The target was a helix-turn-helix transcriptional regulator from Enterobacterales.

Target sequence: MTAYELRLWRCGMGWTQERASEELGVSFPTYKRMELKRNGKLPATIPLTVEYATTTLTLKAMLQGFHQMNKAQVLIQLQQILSGDRNDT

Starting nanobody, numbered sequentially along the chain: EVKLVESGGGLVQPGGSLRLSCAASGFTSIIFLTGWYRQTPGKQRDLVADIAFNGNINYGDSVKGRFTISRDNTKNTVYLQMNSLKPEDTAVYYCARWGYSGGGWSEYWGQGTQVTVSS

Co-folded model of the target and the binder:
Amino acid sequence: MTAYELRLWRCGMGWTQERASEELGVSFPTYKRMELKRNGKLPATIPLTVEYATTTLTLKAMLQGFHQMNKAQVLIQLQQILSGDRNDT
Amino acid sequence: EVKLVESGGGLVQPGGSLRLSCAASGFTSIIFLTGWYRQTPGKQRDLVADIAFNGNINYGDSVKGRFTISRDNTKNTVYLQMNSLKPEDTAVYYCARWGYSGGGWSEYWGQGTQVTVSS
Repeated sequence: MTAYELRLWRCGMGWTQERASEELGVSFPTYKRMELKRNGKLPATIPLTVEYATTTLTLKAMLQGFHQMNKAQVLIQLQQILSGDRNDT
Repeated sequence: EVKLVESGGGLVQPGGSLRLSCAASGFTSIIFLTGWYRQTPGKQRDLVADIAFNGNINYGDSVKGRFTISRDNTKNTVYLQMNSLKPEDTAVYYCARWGYSGGGWSEYWGQGTQVTVSS
């Protein structure tokens, strides 16, 4: 997971950086460093545990919409979140 | 193809009203946030309002109480009702959408619509 992908996830959740840090259980300064691009120092690698937490939080947000979907729509969304496979249709 | 089309911009006098529309097509994700941003020359794009798929809404501080965001899921369209318009509301208004698809989040932007508030 890249810093750009983490920013997109946070934007999609509709959260500030401070709110995202609270939901991930990390300090606000730690979260801010995870969104920074490389500046000539090695950037903090986004931990795999944080990547899984963003996936879990995305799933929790999706659950609020599942009762408005048919089975085929739900299966497509779950596959996209859990497998990472792209579907261009 | 994925597409956002803004409409409803124009010239209006101070104290007037406009309604912007953002029609979305080609999206397969049902988890998304759609919002309005505005930009004046030489400045960054500022949040005006957003609405998430679950109905949660945010407003920028300068527009609270004057602007209302709403949506029509049957038309896949998000609206911005702008009341009590002021000269400082003059900007290009962009529709933006963040959706989850293809194993990740993506962002999409419309081309913008000009809103001008002038006597």

All structures and binding outcomes here came from computation, not experiment.

The first mutant was G103Q+S106T+E107R, in CDR3. Binder G103 and S106 only grazed the target, while E107 hydrogen-bonded to target Y4, formed a salt bridge with R7 and lay against L8. It seemed that the mutations left predicted affinity far lower, and no reliable pose emerged. Repulsion between the new arginine and target R7 was a plausible cause, though not an isolated one.

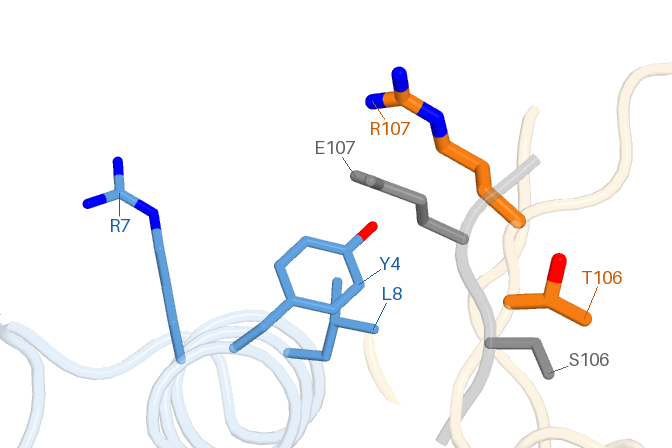
E107R and S106T near target Y4, R7 and L8, with old side chains gray, new ones orange and target residues blue. Only one of the repeated predictions is pictured each time, with dashes for its possible hydrogen bonds; some don't hold up in repeat predictions, and the text doesn't count them.

In L33D+F53W+N54Y, the original leucine skimmed target C11, G12 and G14, the phenylalanine rested on G65, and the asparagine hydrogen-bonded to Q64. With the start as the baseline, the set sharply lowered predicted affinity. The binder could not be placed confidently, perhaps because of a partly buried charge or crowding by the larger rings.

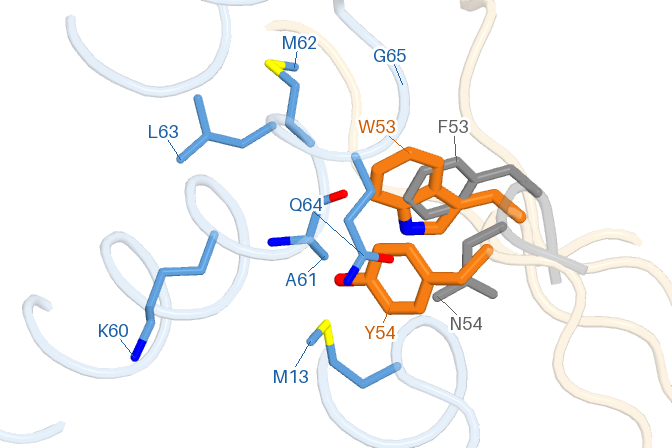
F53W and N54Y overlaid on the earlier pose, near target M62, Q64 and G65.

F53V+G103E+W105Q changed that phenylalanine, the peripheral G103 and a tryptophan nestled against target L8, W9, G12 and T58. In a word, predicted binding was worse, and by a wide margin. No dependable complex formed in the model; losing the broad nonpolar face of the tryptophan probably contributed.

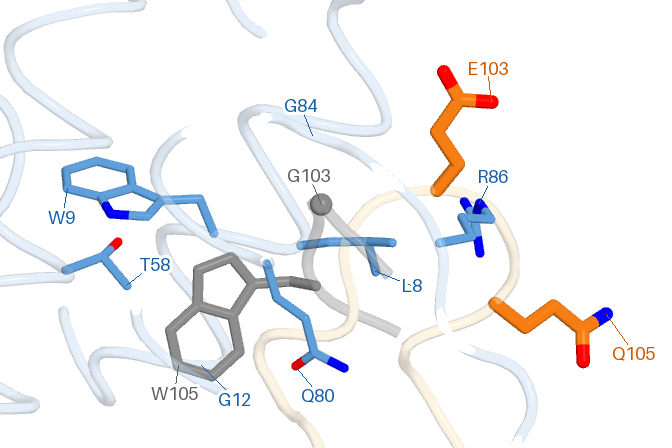
W105Q and G103E overlaid on the earlier pose, near target L8, W9, T58 and Q80.

W98I replaced a CDR3 tryptophan lying on target C11 and G12. Next to the start, this mutant was predicted to bind about equally well. The pose shifted, with the isoleucine meeting target L8 and binder I30 reaching target I81, while binder Y100 lost its hydrogen bond to the target Q80 backbone. Gains and losses apparently cancelled, and the mutant was set aside.

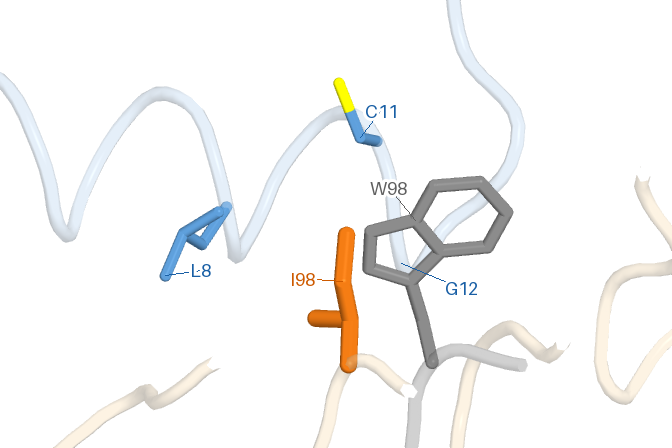
W98I beside target L8, C11 and G12.

G102N altered a glycine that brushed target Q80 and G84 through N87. Relative to the start, modelled binding persisted essentially unchanged, and the mutation was not kept. The asparagine only grazed target Q80, suggesting that it added little at this edge.

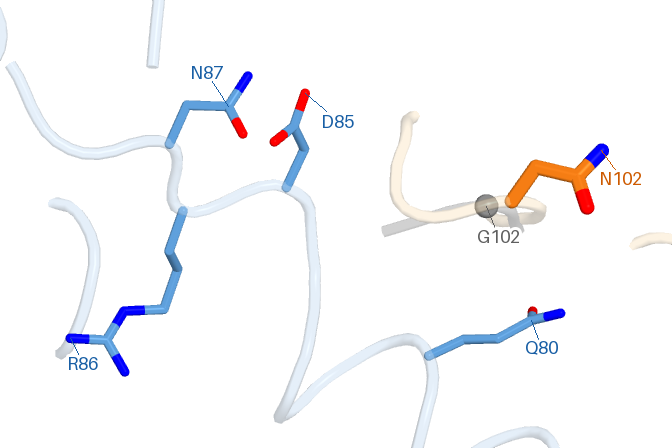
G102N near target Q80, D85, R86 and N87.

I30H+S106G+E107R replaced a CDR1 isoleucine touching target M69 and Q77, a serine skimming L8 and the glutamate paired with R7. The combination appeared to leave predicted affinity much lower. It gave no credible pose, and the charge reversal was again a suspect.

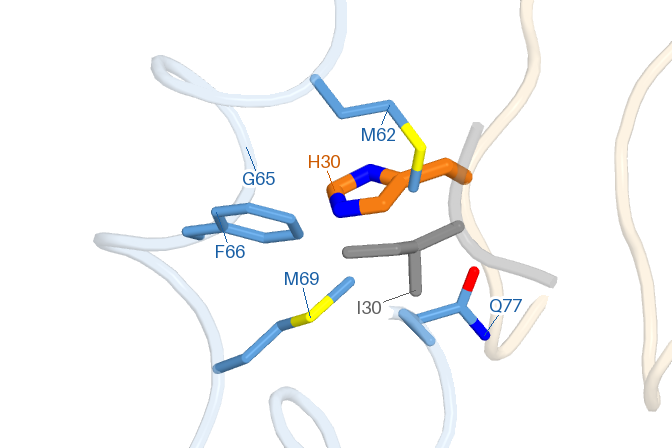
I30H near target M62, M69 and Q77.

In S29D+W98I+S101G, binder S29 had no steady partner, W98 lay on target C11 and G12, and binder S101 brushed target Q80. Against the starting baseline, the mutations raised predicted affinity, making this the best design so far. The isoleucine touched target L8, C11 and G12, and binder I31, L33 and W105 gained target A61, C11 and M13, respectively. Since W98I alone had been neutral, at least one companion seemed to matter, perhaps the glycine by letting CDR3 settle differently.

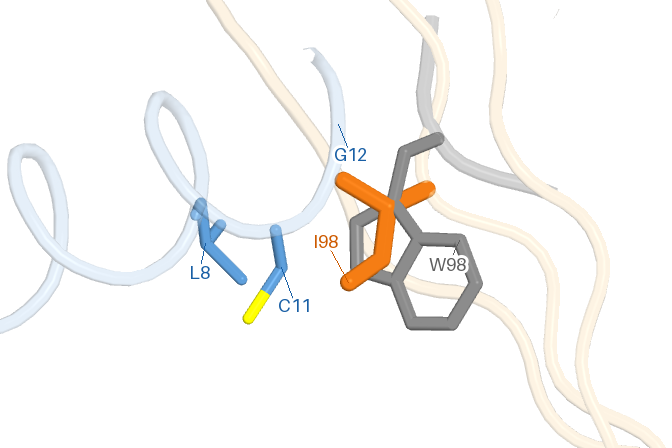
W98I, within the triple mutant, beside target L8, C11 and G12.

N54M, made on that design, changed a CDR2 asparagine that now only skimmed target M13. Summed up in a word, the prediction was neutral, and the asparagine stayed. The methionine lay against target Q64, but binder L33 and F53 lost target C11 and A61, respectively, in what looked like an even trade.

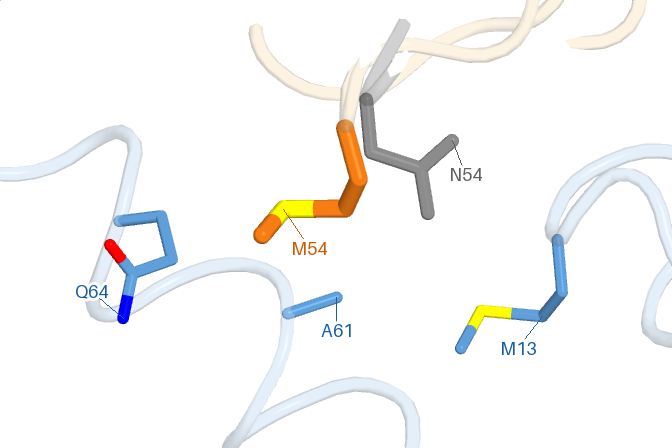
N54M near target M13, A61 and Q64.

E107Y exchanged the glutamate that engaged target Y4, R7 and L8. Next to the best design so far, the mutant was predicted to bind far worse. Its placement was uncertain, but this single mutation pointed to the carboxylate, since tyrosine cannot supply a salt bridge to target R7.

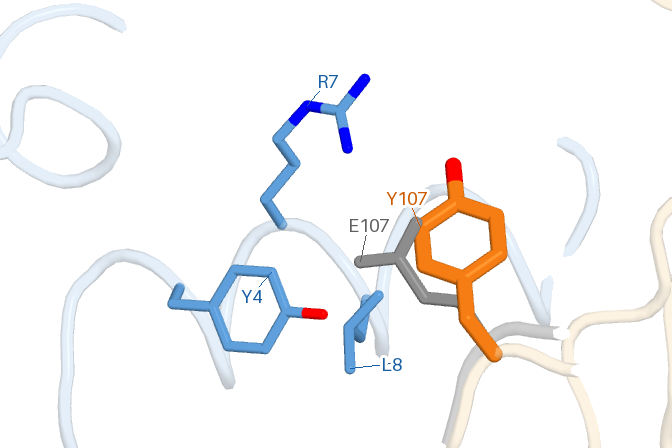
E107Y beside target Y4, R7 and L8.

G104R gave a side chain to a CDR3 position without steady target contact. Relative to the best design so far, predicted binding improved, and the mutation was carried forward. The arginine merely brushed target N87, while binder W105 gained a hydrogen bond to target T58. The benefit may have been indirect, through the seating of that tryptophan.

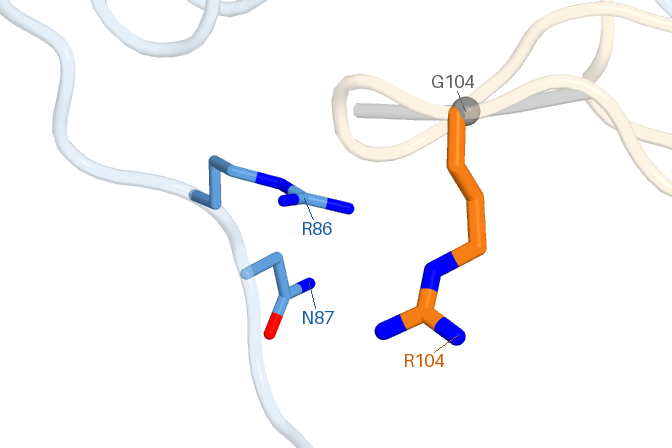
G104R near target R86 and N87.

In I30F+N56S+E107Y, the isoleucine had touched target M62 and M69, the asparagine had hydrogen-bonded to the G14 backbone, and the glutamate had held Y4, R7 and L8. The set seemed to leave computed affinity far lower. No trustworthy pose was found, and E107Y, already damaging alone, could have accounted for that.

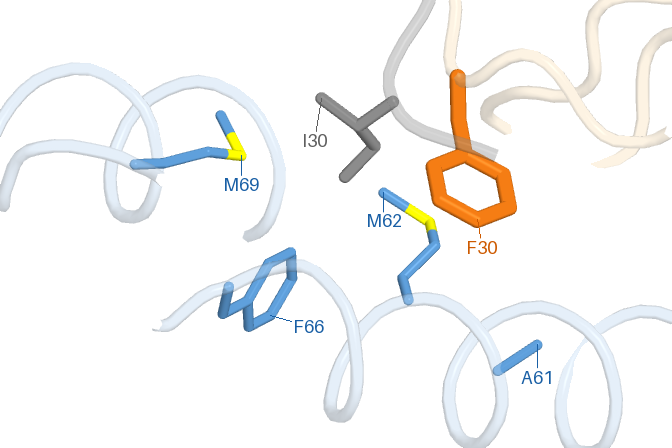
I30F overlaid on the earlier pose, near target A61, M62, F66 and M69.

D29S+A52T reverted an aspartate with no steady partner and replaced an alanine grazing target G12, M13 and G14. With the best design so far as the baseline, the pair raised predicted affinity and was kept. Both new residues made only glancing contact, but the pose shifted. The binder T28 backbone hydrogen-bonded to target Q80, and binder I30 left target M69 for Q80 and I81. This reseating of CDR1 may have explained the gain, though neither mutation was tested alone.

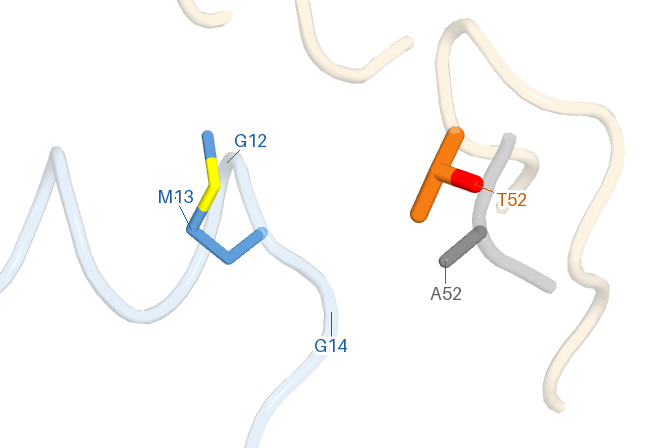
A52T beside target G12, M13 and G14.

I30F+R104S changed the isoleucine, now against target Q77, Q80 and I81, and the arginine, now brushing E5. The word for its predicted binding was worse, markedly so. The phenylalanine sat on target M62, G65 and M69 in a shifted pose, and binder T28 and W105 lost their backbone hydrogen bonds to the target. The ring may have fitted the isoleucine's site poorly, although losing the arginine could also have mattered.

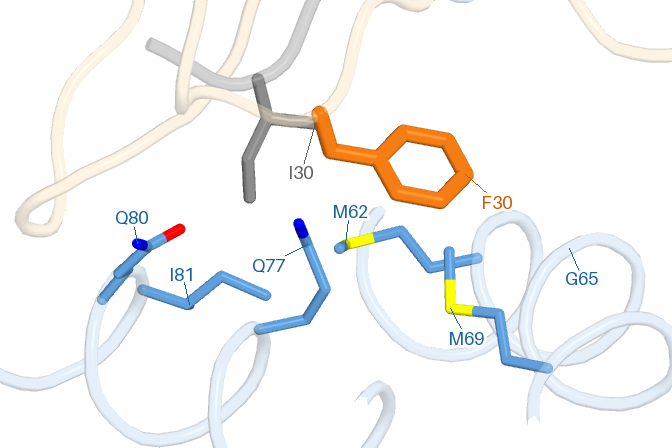
I30F among target M62, G65, M69, Q77, Q80 and I81.

In I98L+Y100F+E107Y, the isoleucine had touched target L8 and C11, the tyrosine I81, and the glutamate Y4, R7 and L8. Beside the best design so far, the mutant was expected to bind much worse. Binder L98 and F100 kept the old contacts, whereas Y107 retained only target L8. The missing salt bridge and hydrogen bond were the likeliest cause.

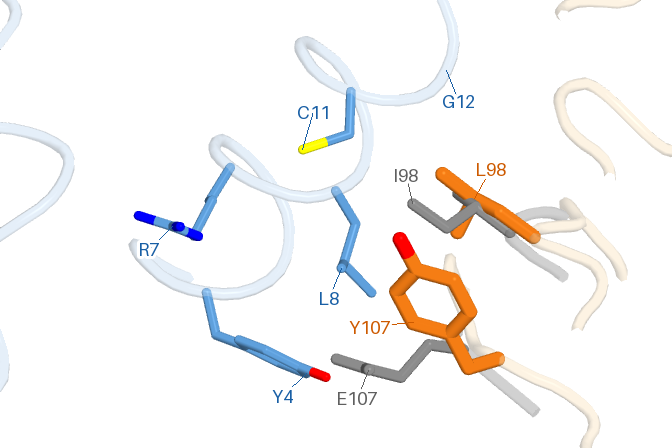
E107Y and I98L near target Y4, R7, L8 and C11.

F53N+Y100D replaced two rings, the first on target A61 and M62 and the second on I81. Relative to the best design so far, modelled binding deteriorated steeply. The pose moved, and the asparagine found no steady partner. The aspartate still touched target I81 and formed a salt bridge with R86, which apparently could not repay the lost aromatic surface.

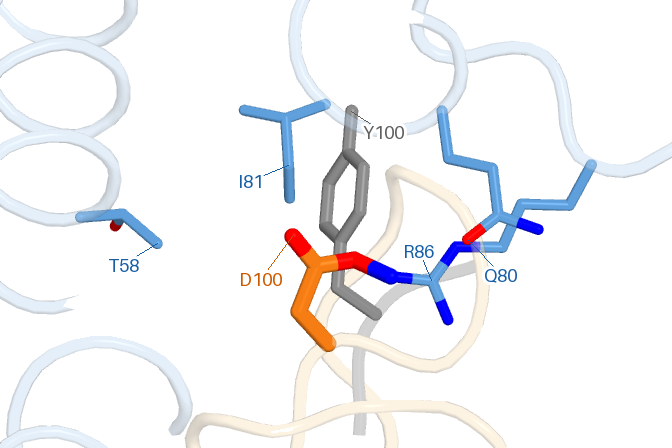
Y100D near target T58, Q80, I81 and R86.

S29R+I30D+W105Y altered a serine skimming target Q80, the isoleucine on Q77, Q80 and I81, and the tryptophan on E5, L8, W9 and T58. These mutations appeared to leave predicted affinity far lower. No convincing pose remained, plausibly because one nonpolar anchor became charged while another shrank.

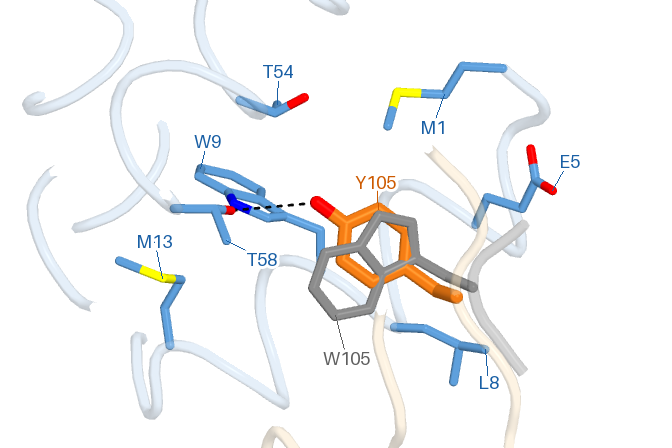
W105Y near target E5, L8, W9 and T58.

I30H changed only the isoleucine against target Q77, Q80 and I81. With the best design so far as the baseline, it greatly lowered predicted affinity. The histidine settled on target M62, and the shifted pose lost the same backbone hydrogen bonds as I30F+R104S. A branched aliphatic side chain seemed to hold this site better than a flat ring.

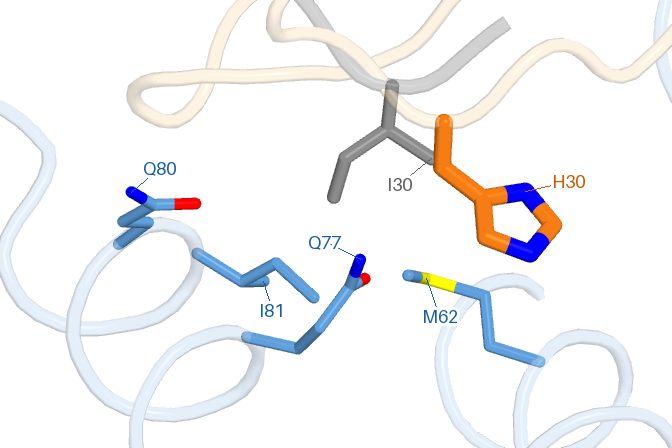
I30H among target M62, Q77, Q80 and I81.

The best design overall carried A52T+W98I+S101G+G104R and was predicted to bind far better than the start, with a confidently modelled interface.

Final sequence: EVKLVESGGGLVQPGGSLRLSCAASGFTSIIFLTGWYRQTPGKQRDLVADITFNGNINYGDSVKGRFTISRDNTKNTVYLQMNSLKPEDTAVYYCARIGYGGGRWSEYWGQGTQVTVSS

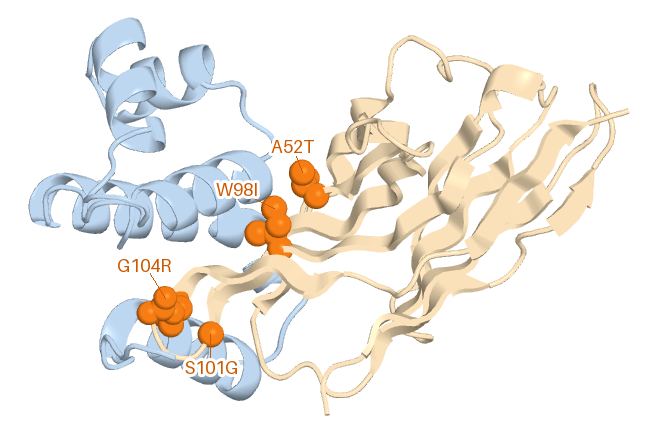
The final complex, with the target pale blue, the binder pale orange and side chains that differ from the start as orange spheres.

The predictions favored a largely nonpolar interface with an acidic anchor at binder position 107, where glutamate engaged target Y4 and R7. They also favored isoleucine at binder position 30, against target Q77, Q80 and I81. Single mutations supported both choices. Support for tryptophan at 105, on target E5, L8, W9 and T58, and for aromatic rings at 53 and 100, on target A61, M62 and I81, came only from combined mutations. Binder F32, against target G12, M13, T58 and M62, and binder T28, whose backbone bonded to target Q80, were never varied.

Binder position 98 accepted tryptophan or isoleucine, and arginine was preferred to glycine at 104, while T52 and G101 appeared only within favorable combinations. The predictions disfavored tyrosine at 107 and histidine at 30. Less certainly, they also disfavored arginine at 107, phenylalanine or aspartate at 30, smaller side chains at 105, and small polar replacements for the rings at 53 and 100.